The starting design is an 80-residue minibinder that lays its strands and two helices against a CHC2-type zinc finger protein from Rhodanobacteraceae. All structures and binding outcomes here are computed, and none has been measured.

Target: MRGPSGIDVEVSAPVRCATPLDVVLCRLVGARPSANGWRADCPVGHSSRGSLSICERDDGAVMLHCFAGCSAADVVASAGLTLANLFPSRPRNDSPEDRRAARAAFRSAAWGAALGVLAMESTVIEIAAETIARGEPMTPDDMGRVHLATNRIRDAREVLHGR

Starting binder: MKKSKRIPLASRGSDNSKLTFFAELTESGRLKYYLEMSNSSGSMIIKLKDEDEFFDLRYLIGVSLEELVKGFKKFIKLLQ

Structure prediction before any mutation:
Amino acid sequence: MRGPSGIDVEVSAPVRCATPLDVVLCRLVGARPSANGWRADCPVGHSSRGSLSICERDDGAVMLHCFAGCSAADVVASAGLTLANLFPSRPRNDSPEDRRAARAAFRSAAWGAALGVLAMESTVIEIAAETIARGEPMTPDDMGRVHLATNRIRDAREVLHGR
Amino acid sequence: MKKSKRIPLASRGSDNSKLTFFAELTESGRLKYYLEMSNSSGSMIIKLKDEDEFFDLRYLIGVSLEELVKGFKKFIKLLQ
């Protein structure tokens, strides 16, 4: 805030290098100090006042906890924040090649997981088909398991198609 | 109703102050991603929107792409 420019006069200035805690507290109503951090009204909007706990970790990241049971994702979104706002900035130091390789590895891992599900659930279907082929009765529990297997197979297939 | 395993991919910090990325394979075969932040008083878990958010945010806690890939490969091996 020491520049000769008028940045600090008009809008919140990037010049001040606001900490994640400063950013979070600015988005909350009724923020006040407490023994181990801050308390504020939960931005989700339930009637309990002062139900949100805010604390700063040693690394500068911010933790939020709503005593009314709201999920952290809902609290963050309702405050108009992104998950990145909870962390100190860090420079990106990865190359496009490294990012491409990592994304390929993640895709391969996701496909591996989906293929594992297909392998397991197709075994269930195979056993059921063999039971039917032998003329043996299918119990309601057996039919329920088959239904579950087909649902899991369908979902895993969607992962392999990329959706 | 916890029907799936959450497996840590990468973490930073100590037992009393930890940041951990988790992956979870649901019963339906989908991967879900979470960030857990903890201190001596408790923990906070955030479900990440998708793998792109997970991939883009690992740098904020200082996890290299190589480390994250290694953790993911370990996760997949444990599913087998």

The binder's strands cover target R57, M63, L83 and F87. Its first helix reaches from target F87 past the charged R90–D94 loop to F106, and its second lies along the target helix bearing A102, F106 and A109. Each mutant is compared with the reference, the best design so far. Edits always name binder residues.

The first mutant is L25Y/E53M. L25, on strand 2, rests against target A113, while E53, on helix 1, grazes target L83. Predicted affinity falls sharply, and no reliable bound arrangement emerges. Tyrosine may be too bulky here, but either edit could be responsible.

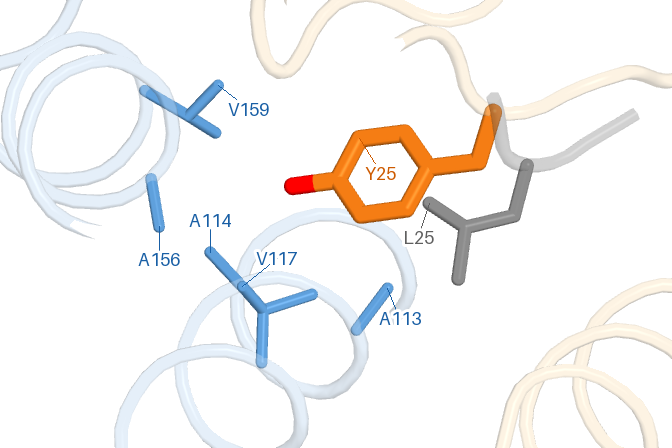
L25Y near target A113, V117 and A156, with the old side chain gray, the new one orange and target residues blue. Throughout, dashed lines are the polar contacts of just the one model drawn; the description keeps to bonds found in a majority of the models.

M37S/D52T changes a strand 3 methionine lying on target M63 and F87, and a helix 1 aspartate paired with target R103. Predicted binding is about the same. Both new side chains make only glancing contact, suggesting that neither original interaction is essential.

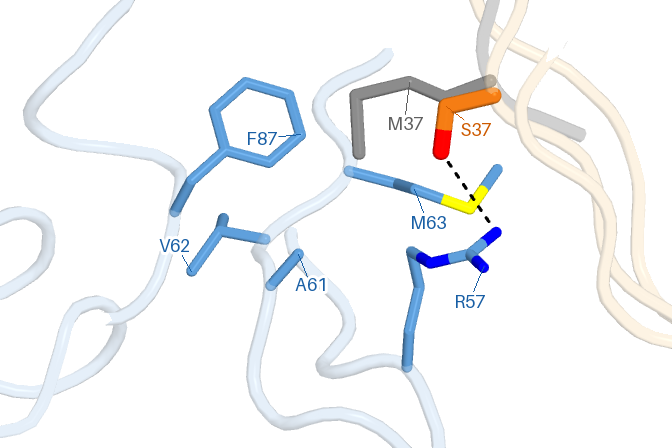
M37S beside target R57, M63 and F87.

In F55Q/V69Y, the helix 1 phenylalanine contacts target R99, A102, R103 and F106, and the helix 2 valine contacts target A102 and A105. Predicted binding is weaker, and the binder cannot be placed with confidence. Lost nonpolar surface or crowding by tyrosine could explain it.

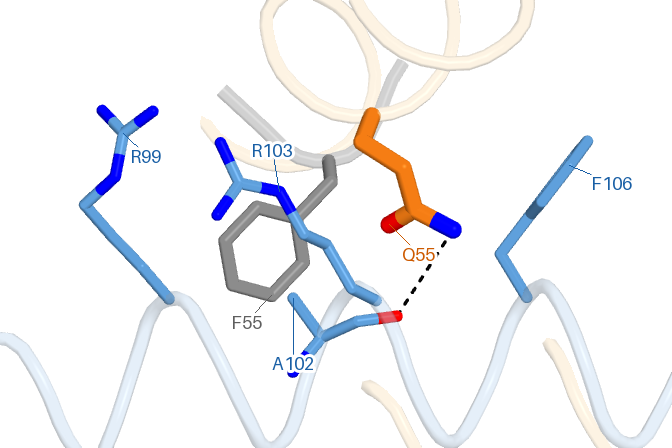
F55Q among target R99, A102, R103 and F106.

L19W/R30E replaces a strand 2 leucine against target R57 and F87, and a strand 3 arginine that brushes target E158 and V159. Predicted affinity falls. Tryptophan keeps leucine's partners, E30 skims target D155, and binder R58 loses its salt bridge to target D94. An acid may be unwelcome among acidic neighbors, though the edits are not separated.

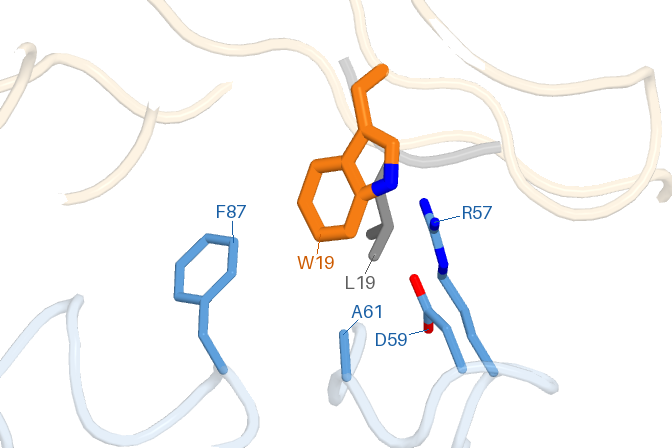
L19W near target R57, D59 and F87.

L35Q/F72L alters L35, on strand 3 against target L83 and F87, and F72, on helix 2 against target F106 and A109. Predicted binding is much weaker, with no dependable pose. Disturbing both hydrophobic patches at once is a plausible cause.

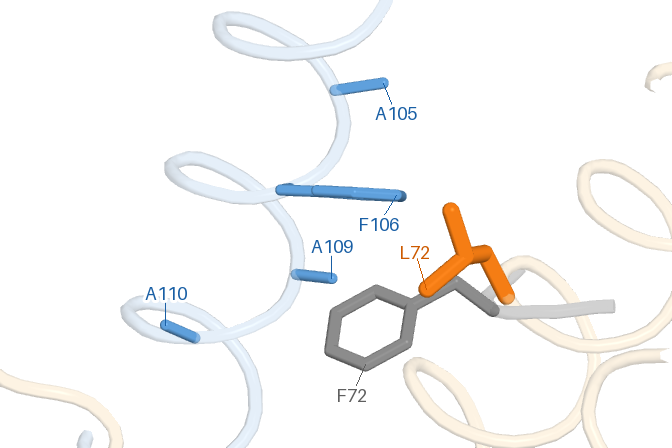
F72L near target F106 and A109, with the mutant laid onto the earlier design's pose.

S17D/L19Y edits a loop serine that just reaches target R57, along with the leucine on target R57 and F87. Predicted affinity rises, and this mutant becomes the reference. D17 forms a salt bridge with target R57, despite lying near the like charge of target D58. Y19 preserves the packing and hydrogen-bonds to target R57 and D59. A ring tipped with a hydroxyl probably suits this partly nonpolar, partly charged site, although the gain belongs to the pair.

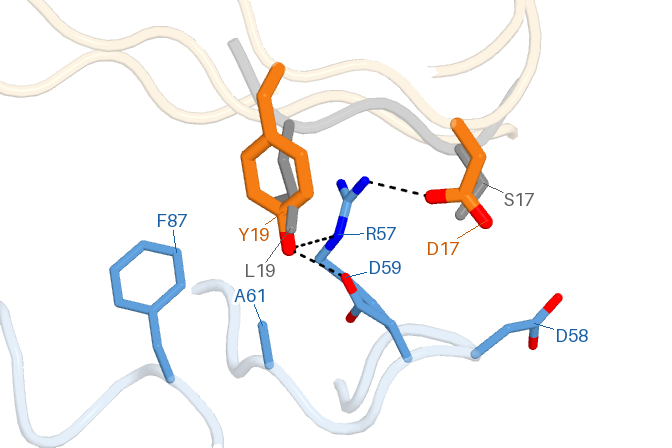
S17D and L19Y with target R57, D58, D59 and F87.

Y59E acts alone on a helix 1 tyrosine that lies against target R90 and R92 and hydrogen-bonds to the backbone of target P91. Predicted binding is stronger, so the edit joins the reference. Glutamate forms a salt bridge with target R92, which appears to outweigh both the lost ring and the repulsion from nearby target D94.

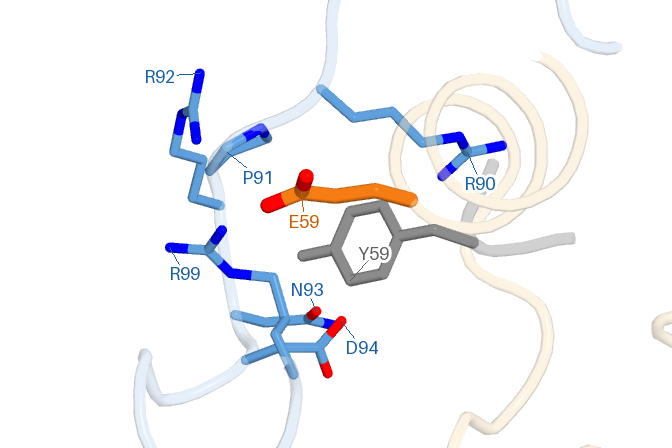
Y59E beside target R90, P91, R92 and D94.

F72E puts an acid in place of the ring on target F106 and A109. Predicted affinity falls. Glutamate still meets A109 but loses F106, and it probably pays a price for shedding water against a nonpolar surface.

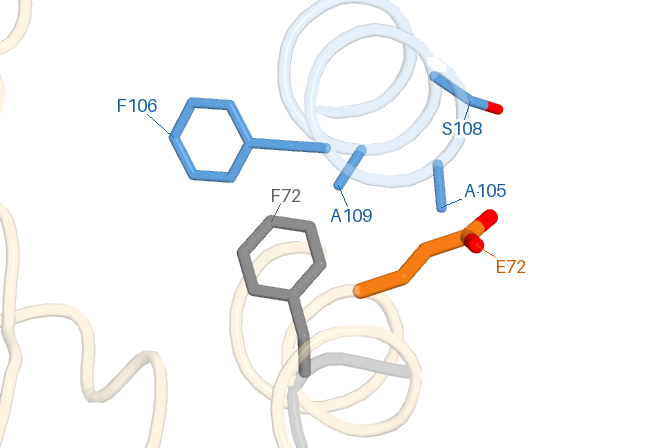
F72E facing target A105, F106 and A109.

Y19I/E59S exchanges the tyrosine bonded to target R57 and D59 and the glutamate paired with target R92. Predicted affinity drops steeply. Isoleucine retains only packing against R57, and serine scarcely reaches the target loop. The missing polar bonds are a likely cause, and new contacts elsewhere do not compensate.

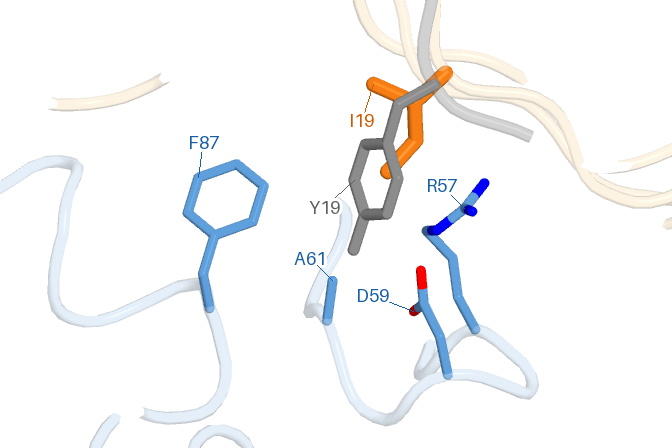
Y19I near target R57, D59 and F87.

K18W/S43L involves strand residues at the fringes of target R57 and M63, respectively. Predicted binding is essentially unchanged, and the new side chains remain just as peripheral. Binder D17 loses its salt bridge to target R57, hinting that this bridge contributes little.

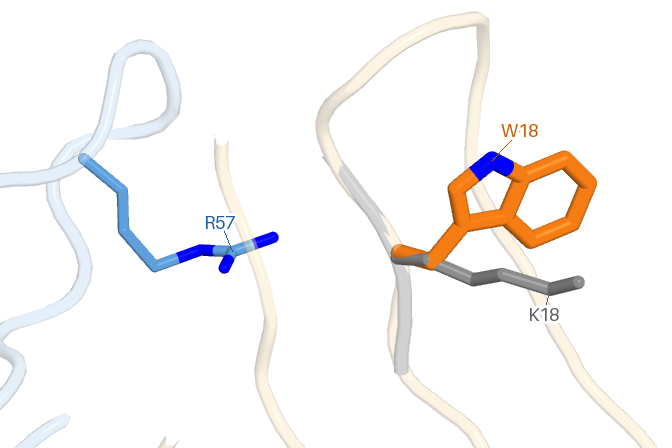
K18W beside target R57.

F55V shrinks the side chain covering target A102, R103 and F106. Predicted affinity holds about level. Valine keeps only F106, while binder L31 and D56 gain contacts elsewhere. A smaller nonpolar residue seems sufficient here, but the reference retains F55.

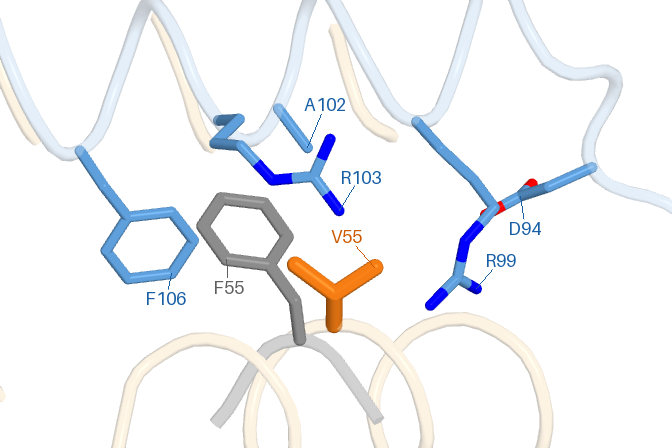
F55V with target A102, R103 and F106.

Y19F/E59M removes the hydroxyl from the tyrosine bonded to target R57 and D59, and the charge facing target R92. Predicted binding is far weaker. Phenylalanine still lies on target R57 and F87, and methionine on target R92 and D94, but their predecessors' hydrogen bonds and salt bridge are gone. Packing alone appears inadequate at one or both positions.

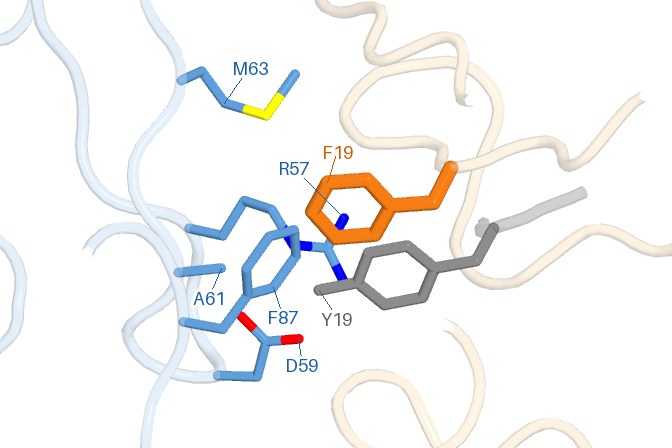
Y19F beside target R57, D59 and F87.

I61R/I76L changes isoleucines on helices 1 and 2 that touch target F87 and A109, respectively. Predicted affinity falls a long way, leaving no trustworthy pose to inspect. Forcing a long, charged side chain against F87 seems the likelier problem, though I76L is not tested alone.

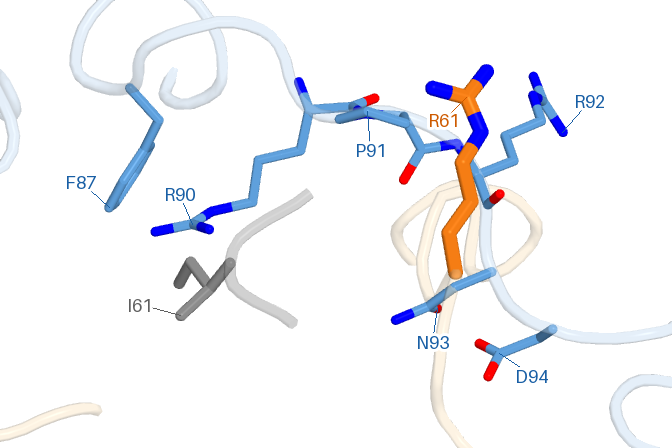
I61R near target F87, R90 and R92, with the mutant laid onto the earlier design's pose.

Y19L/R58D restores leucine where tyrosine meets target R57, D59 and F87, and reverses the helix 1 charge paired with target D94. The mutant's predicted binding is much weaker. L19 only grazes target R57, and D58 hardly reaches target R90. Losing the hydrogen bonds, the salt bridge or both probably accounts for the fall.

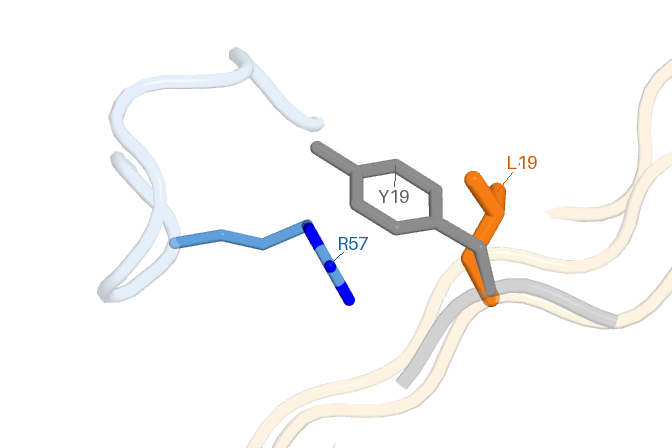
Y19L beside target R57, with the old binder laid onto the new pose.

R30K/I76V swaps an arginine now bridging to target D155 and E158, and the isoleucine on target A109. Predicted affinity scarcely moves. Lysine keeps the E158 bridge, and valine touches target A109 and A113, so each apparently preserves enough of the original chemistry.

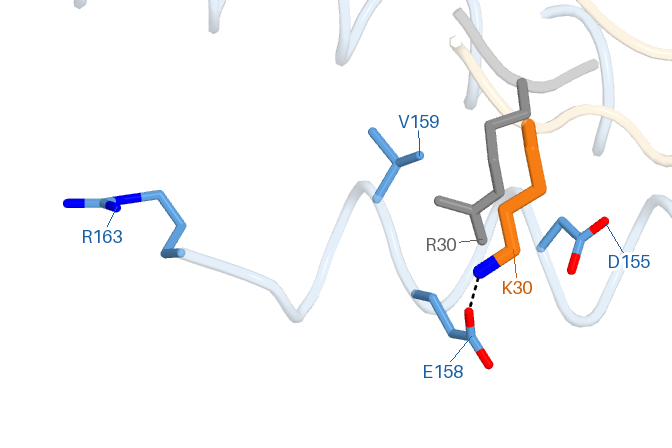
R30K near target D155, E158 and R163.

N39D/E66P replaces a strand 3 asparagine resting on target M63 and a helix 2 glutamate with no steady target partner. Predicted affinity rises, and both edits are kept. D39 only brushes target R57 and M63, P66 settles against target D98, and binder E51 gains a salt bridge to target R103. Proline may steady the beginning of the helix or relieve repulsion from D98, but the contacts do not show which edit matters.

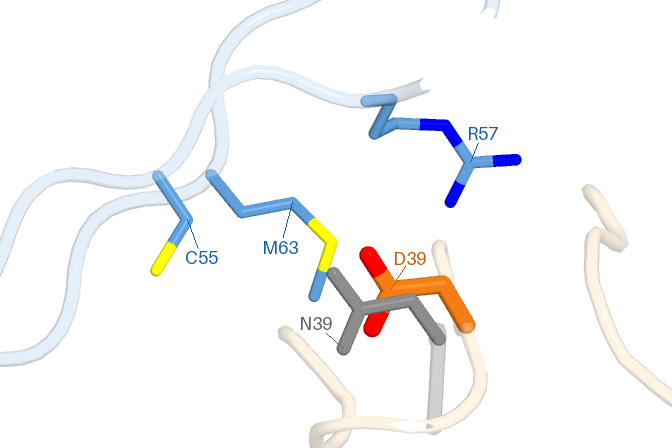
N39D with target C55, R57 and M63.

The best design overall carries S17D/L19Y/N39D/Y59E/E66P. Its predicted binding is far stronger than that of the starting design, and its interface is modelled with confidence.

Final binder: MKKSKRIPLASRGSDNDKYTFFAELTESGRLKYYLEMSDSSGSMIIKLKDEDEFFDLRELIGVSLPELVKGFKKFIKLLQ

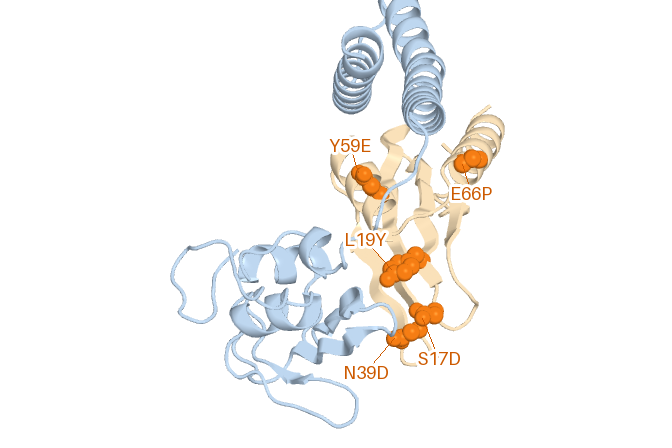
The final complex, with the target pale blue, the binder pale orange and side chains that differ from the start as orange spheres.

The predictions favor a binder that covers two nonpolar patches on this target. Binder L35, I46, L57, L60 and I61 cover the area around target L83 and F87, while binder F54, F55, F72 and I76 cover that around target F106 and A109. Position 72 does better with phenylalanine than with an acid, whereas 55 and 76 tolerate valine.

Around these patches, the predictions favor matched polar groups on the binder: tyrosine at 19 for target R57 and D59, an acid at 59 for target R92, and probably positive charges at 58 and 30 for target D94 and the D155/E158 area. D39 and P66 are favored as a pair, and of all the retained edits only Y59E is tested alone. The changes to avoid are those that bring charged or polar side chains into the nonpolar patches, or that trade the polar bonds at 19 and 59 for packing alone.